Nanobody variants against a bacterial toxin-antitoxin toxin

The target is the toxin component of a bacterial toxin-antitoxin system: MKYVDWDETKNKLLKRDRDVCFEDVMIAIDEGGALDLIPHPNQKKYPQQQIIVVNINGYAYLVPFVENNEAMFFKTIIPSRKATKKYLIQKS

The starting nanobody, numbered sequentially along its chain, is: QLQLVESGGGLVQAGGSLRLSCTASGSTGLAGWFRQGPGKEREFVAYIFRGAANGYYADSVKGRFTISRDNAKNTLYLQMNSLKSEDTAVYYCAALNPSYRRELVWGKGTRVTVSS

All structures and binding effects here are model predictions, and experiments might show something different.

(1) The first candidate combines F49->S in the binder's CDR2 loop with P98->Y and L104->N in CDR3. F49 rests against target I29, A34 and I52, P98 against target D30, and L104 against target K2, with which it also pairs backbones. Think of the combination as a large downgrade to predicted binding, which leaves the starting design as the running best. No reliable bound arrangement emerges. Loss of nonpolar contact is a plausible cause, but the edits cannot be judged separately.

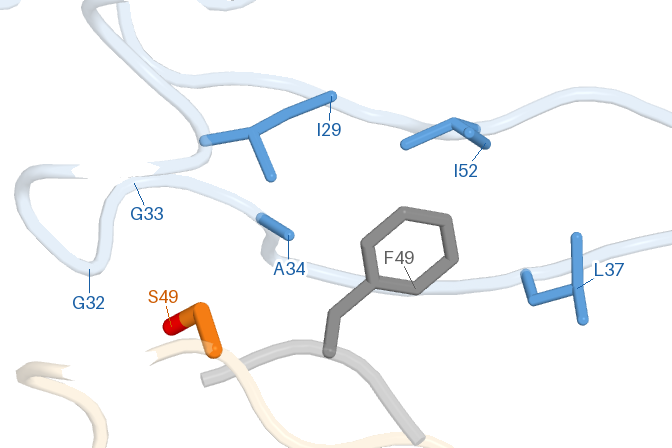
F49->S is shown near target I29, A34, L37 and I52, with the old side chain gray, the new one orange and target residues blue. The close-ups each come from a single predicted structure, whose polar contacts are dashed; the text goes by what most predictions agree on, which may be fewer bonds.

(2) R50->V shortens a CDR2 residue that lies against target G32. Against the target, the valine form is predicted to perform worse than the running best, and R50 stays. Valine still touches G32, so the difference may lie in arginine's reach and positive charge beside the target's acidic D30 and E31.

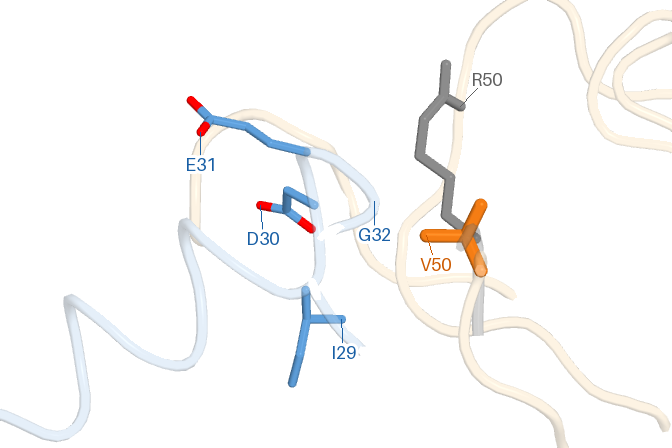
R50->V is shown with target I29, D30, E31 and G32.

(3) Y56->R, at the far end of CDR2, replaces a tyrosine that contacts target L37 and hydrogen-bonds to target Q50. The variant's modelled binding far outperforms the running best, and the edit is carried forward. Arginine gives up L37, keeps the Q50 bond and forms a salt bridge with target E67, a charge pairing that probably drives the gain. Binder Y47 also settles against E67, while binder R50 reaches target E31 and the backbone of D30.

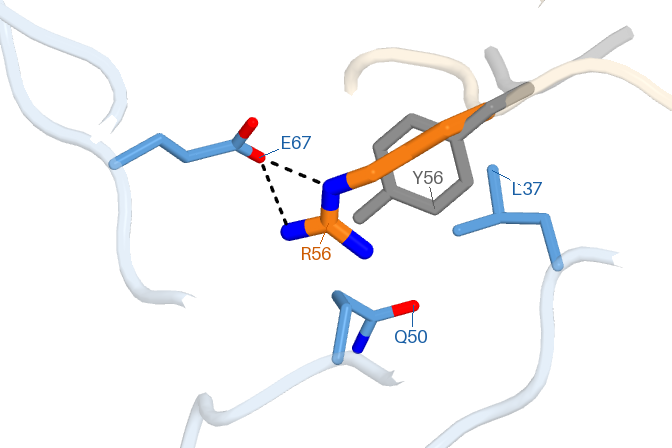
Y56->R is shown with target L37, Q50 and E67.

(4) R50->H changes the arginine that now hydrogen-bonds to the backbone of target D30 and touches E31 and G32. Against the running best, this edit likely loses on computed binding and is dropped. Histidine bonds to the G32 backbone instead. Being shorter and mostly uncharged, it seems a poorer match for the acidic end of this target helix.

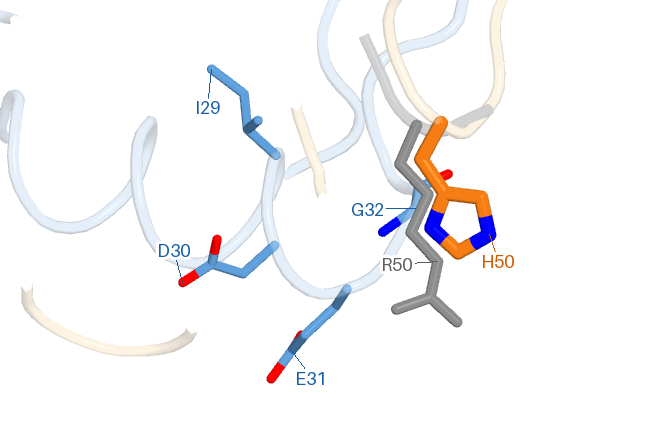
R50->H is shown beside target residues I29 through G32.

(5) A52->V enlarges a CDR2 residue that only grazes target A34, L35 and D36. The predicted annotation is affinity-enhancing, and this candidate becomes the running best. Valine sits firmly against A34 and D36, although binder R50 loses contact with target E31. The added methyl groups probably fill space that alanine leaves open where a target loop runs into a strand.

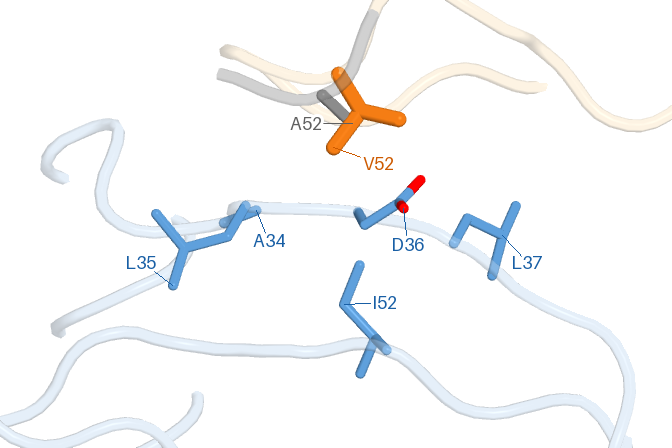
A52->V is shown with target A34, L35, D36, L37 and I52.

(6) P98->H replaces a CDR3 proline that now just brushes target D30. Think of it as a neutral edit for predicted binding; the running best keeps proline. Histidine finds no lasting partner, while neighboring binder S99 comes against target M26 and I27. The loop appears to adjust without net benefit.

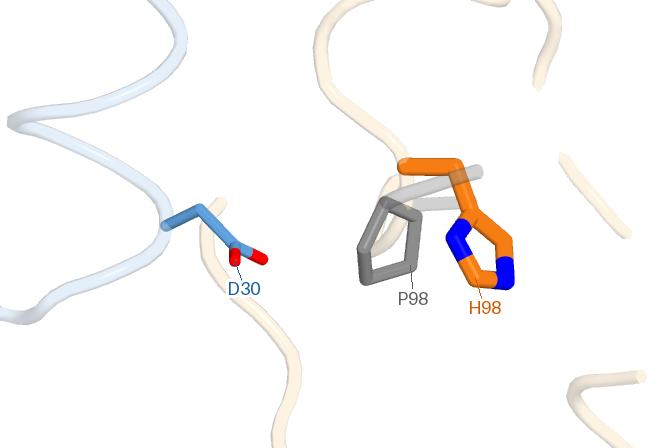
P98->H is shown next to target D30.

(7) Y47->L, at the start of CDR2, removes a tyrosine that hydrogen-bonds to target E67 and lies against E67 and M72. The leucine form is expected to perform on a par with the running best and is not adopted. Leucine only skims target Y3 and M72. Other contacts shift, and new hydrogen bonds from the binder's F44 backbone to target N69 and from binder N54 to the target's L37 backbone may offset the loss.

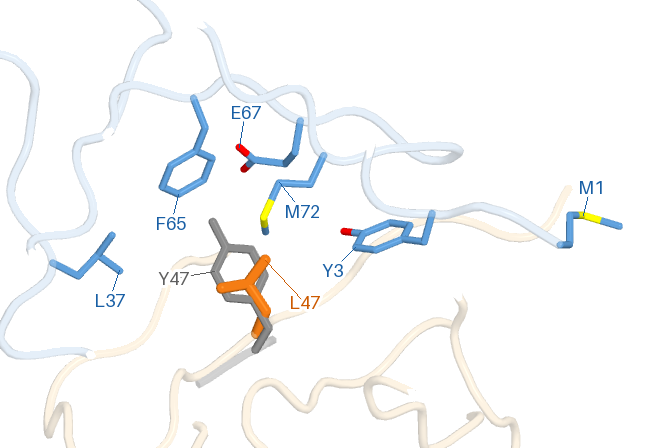
Y47->L is shown with target Y3, F65, E67 and M72.

(8) R50->G strips the side chain from a residue that bonds to the backbone of target D30 and touches G32. The variant's computed binding underperforms the running best, so R50 is retained. Glycine makes only a faint contact with target A34. As with valine and histidine, the loss of a long, positive side chain near the helix end is the likely cost.

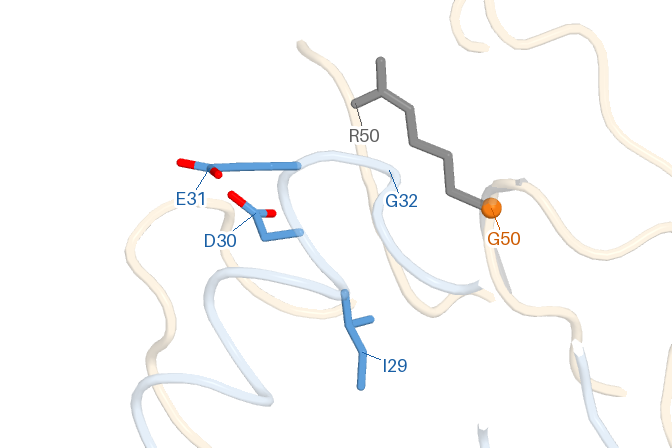
R50->G is shown with target I29, D30, E31 and G32.

(9) F49->L alters a residue whose ring now covers a hydrophobic patch of target I29, L37, I52, F65 and M72. Against the running best, the edit likely loses on predicted binding and is set aside. Leucine reaches only target A34 and I52. It may fit the patch less well, and new contacts of binder Y47 with target L37 and binder V52 with target L35 apparently do not compensate.

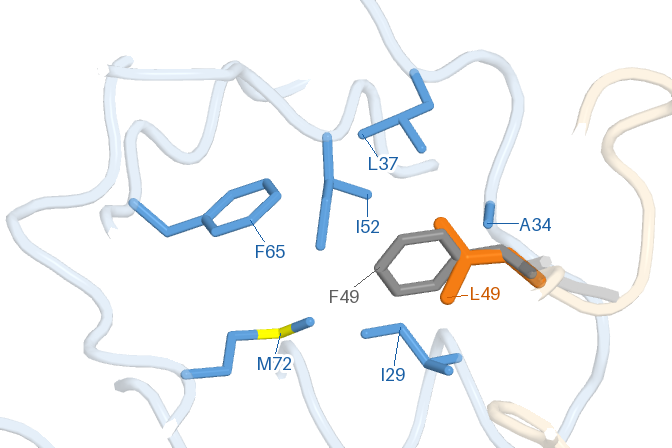
F49->L is shown among target I29, A34, L37, I52, F65 and M72.

(10) This candidate joins G29->P and L30->N in CDR1 with L104->F in CDR3. G29 lies at the fringe of target I29 and D30, L30 rests on target M72, and L104 touches target M1 and K2 while pairing with the K2 backbone. The set is annotated as strongly affinity-reducing in the prediction, and none of it is kept. The binder cannot be placed on the target with confidence. A stiffened loop, a polar group against methionine or a bulky ring near the target's N-terminus could each contribute.

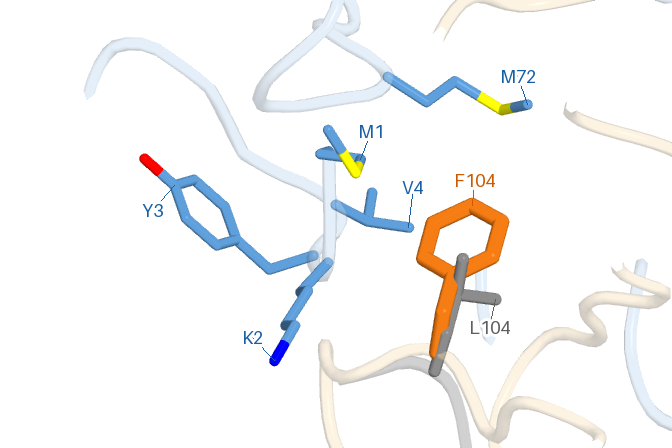
L104->F is shown with target M1, K2, Y3, V4 and M72.

(11) F49->I puts a beta-branched side chain in place of the ring that covers target I29, L37, I52, F65 and M72. Think of this edit as neutral for modelled binding, with F49 staying in place. Isoleucine retains only I52, and contacts shift elsewhere, including a new bond from the binder's F44 backbone to target N69. An aromatic ring therefore seems dispensable, but the contacts do not explain why isoleucine is tolerated and leucine is not.

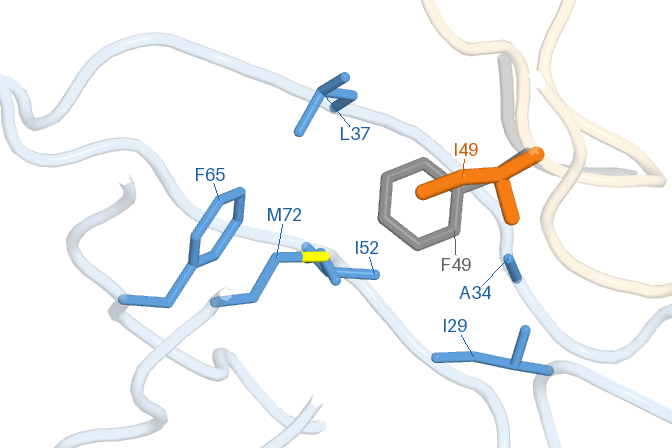
F49->I is shown among target I29, A34, L37, I52, F65 and M72.

(12) L30->D introduces a negative charge at the CDR1 position that rests on target M72. Against the target, the aspartate form is predicted to perform far worse than the running best and is discarded. There is no dependable complex from which to read new contacts. The likely penalty comes from burying a carboxylate against a nonpolar surface, where it gives up water without gaining a partner.

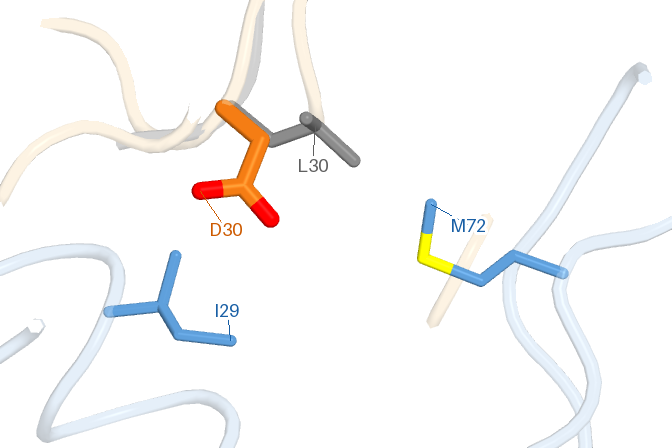
L30->D is laid onto the earlier design's pose beside target I29 and M72.

(13) R50->A, V52->A and R56->Y are made together. On the target, R50 engages G32 and the D30 backbone, V52 touches A34 and D36, and R56 touches Q50 and forms the E67 salt bridge. The variant's predicted binding falls far short of the running best, which stands. A50 hardly reaches G32, A52 pairs backbones with A34, and Y56 returns to target L37 and Q50 without the salt bridge. The result fits the undoing of two favorable edits plus the loss of R50, though their shares are unknown.

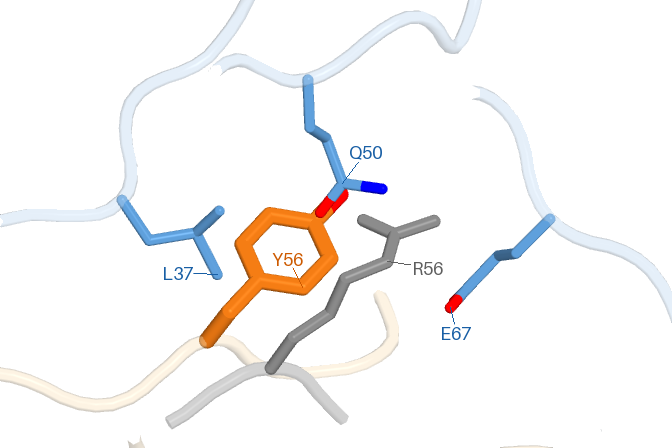
R56->Y is shown with target L37, Q50 and E67.

(14) E103->K reverses the charge of a CDR3 residue in marginal contact with target K2 and Y3. Against the running best, it likely ties on computed binding and is not carried forward. Lysine stays just as peripheral, which suggests that this side chain is too exposed to solvent for its charge to matter much.

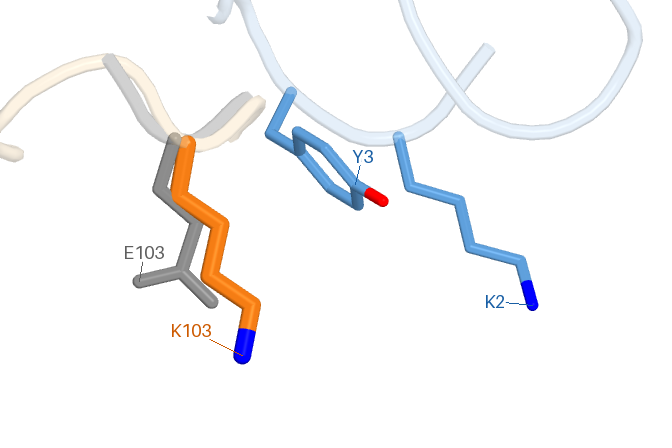
E103->K is shown with target K2 and Y3.

(15) L30->T places a smaller, uncharged residue where leucine meets target M72. The predicted annotation is affinity-neutral, and L30 remains. Threonine lightly touches target I29 and M72, binder F44 gains contact with target N69, and binder L96 leaves target M26. Set beside aspartate, this suggests that the site accepts reduced size and some polarity more readily than a negative charge.

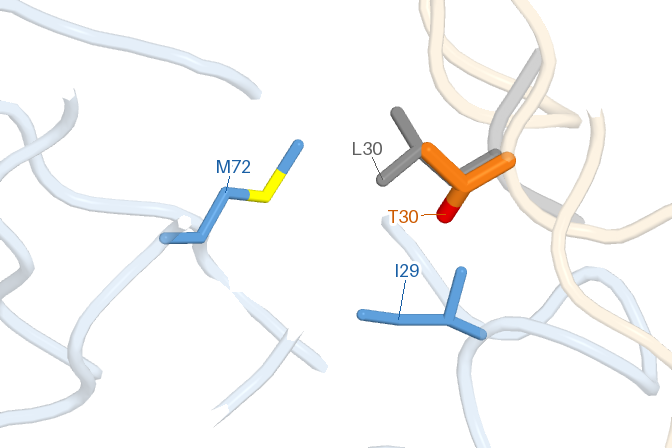
L30->T is shown with target I29 and M72.

(16) L96->Y enlarges a CDR3 residue that sits against target V4 and M26. Think of it as leaving expected binding about level, so the running best is unchanged. Tyrosine keeps the same partners. The binder's G29 backbone gains a hydrogen bond to target D30 while binder L104 loses its backbone bond to target K2, and such changes may roughly cancel.

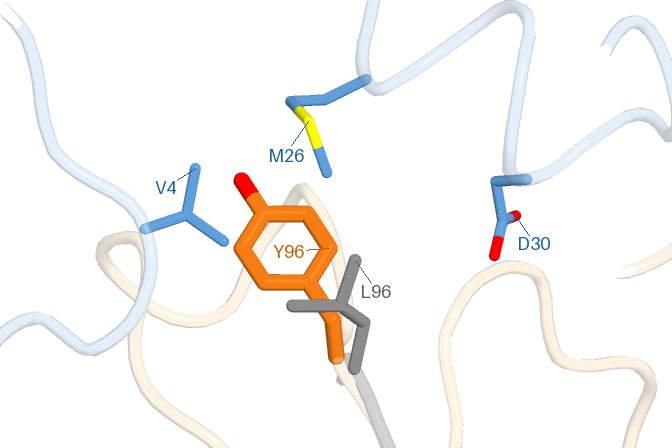
L96->Y is shown with target V4, M26 and D30.

(17) A53->S in CDR2 accompanies P98->H and R101->G in CDR3. A53 has no persistent target partner, while P98 and R101 only graze target D30 and M26, respectively. Against the target, this form is predicted to perform better than the running best, and all three edits are carried forward. H98 now lies along target M26, I27 and D30, hydrogen-bonding to D30 through both backbone and side chain. Binder G29 and N97 also engage D30, whereas S53 and G101 stay clear of the target. Since P98->H alone is neutral, the gain needs at least one companion edit. Glycine may let the loop seat histidine on the helix, but no candidate isolates that effect.

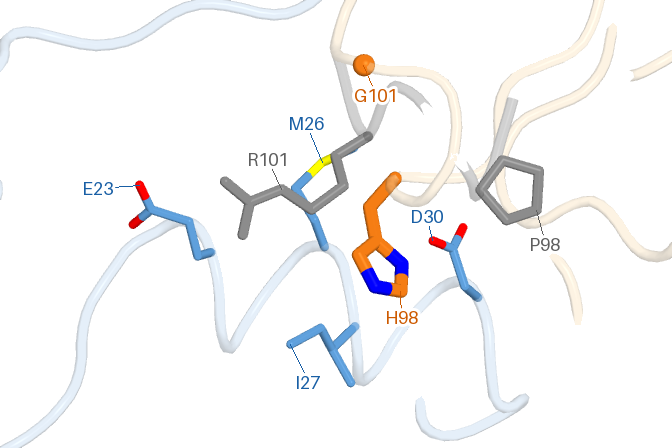
P98->H and R101->G are shown with target E23, M26, I27 and D30.

(18) H98->W puts a larger ring at the position that touches target M26 and I27 and bonds to D30. The variant's modelled binding parallels the running best, and histidine is kept. Tryptophan preserves the backbone bond to D30 and spreads over target W6, E23 and M26. Its broader surface may make up for the lost side-chain hydrogen bond.

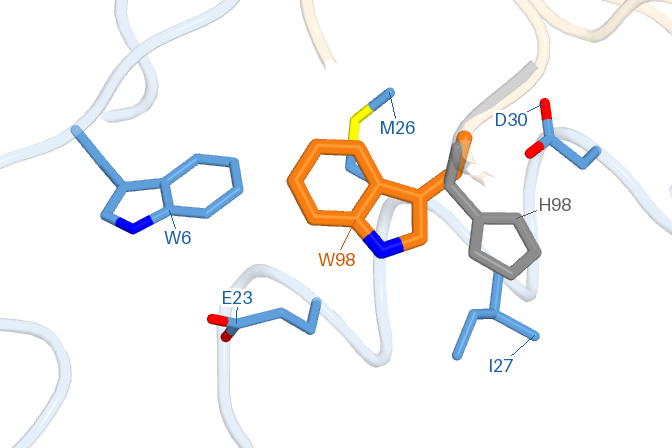
H98->W is shown with target W6, E23, M26, I27 and D30.

(19) This candidate combines R50->Y, H98->F and L104->D. On the target, R50 engages D30 and G32, H98 meets M26, I27 and D30, and L104 touches K2 and Y3 while pairing with the K2 backbone. Against the running best, the combination likely loses on predicted binding and is not kept. Y50 retains only G32, F98 scarcely meets D30, and D104 bonds to the backbones of target M1 and Y3. Binder R102 also loses its backbone pairing with target V4. Lost hydrogen bonds at D30 and V4 may be responsible, but no single edit can be blamed.

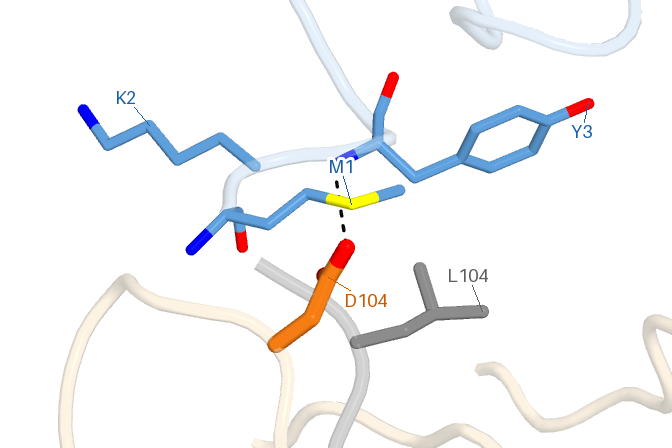
L104->D is shown with target M1, K2 and Y3.

The overall best is candidate 17, which carries A52->V, A53->S, Y56->R, P98->H and R101->G. Its interface is modelled with confidence, and its predicted binding is far better than that of the starting design.

Its sequence is: QLQLVESGGGLVQAGGSLRLSCTASGSTGLAGWFRQGPGKEREFVAYIFRGVSNGRYADSVKGRFTISRDNAKNTLYLQMNSLKSEDTAVYYCAALNHSYGRELVWGKGTRVTVSS

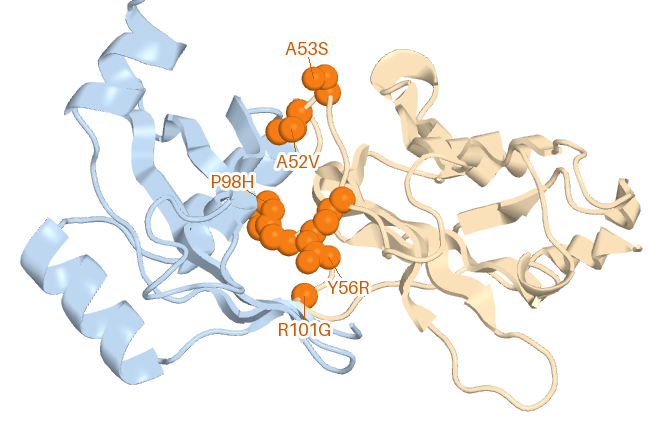
The whole final complex is shown with the target pale blue, the binder pale orange and side chains that differ from the start as orange spheres.

The predictions favor a binder that covers the target's hydrophobic patch and meets the surrounding acidic residues with positive charge. The clearest preference is for arginine over tyrosine at binder position 56, opposite target E67. Arginine is also preferred at position 50, beside target D30 and G32, and valine fits better than alanine at 52, against target A34 and D36. At the patch, position 49 favors phenylalanine or isoleucine against target I52, and position 30 accepts leucine or threonine near target M72.

In CDR3, the predictions favor histidine or tryptophan at position 98 against the target helix bearing M26 and D30, in a binder that also has S53 and G101. Binder R102 and L104 pair backbones with target V4 and K2, and R102 forms salt bridges with target D5 and E8, though neither position is tested alone. Binder positions 47, 96 and 103 tolerate the substitutions tried. The changes to avoid, by these predictions, are a negative charge at position 30, leucine at 49, and shorter, uncharged replacements for R50.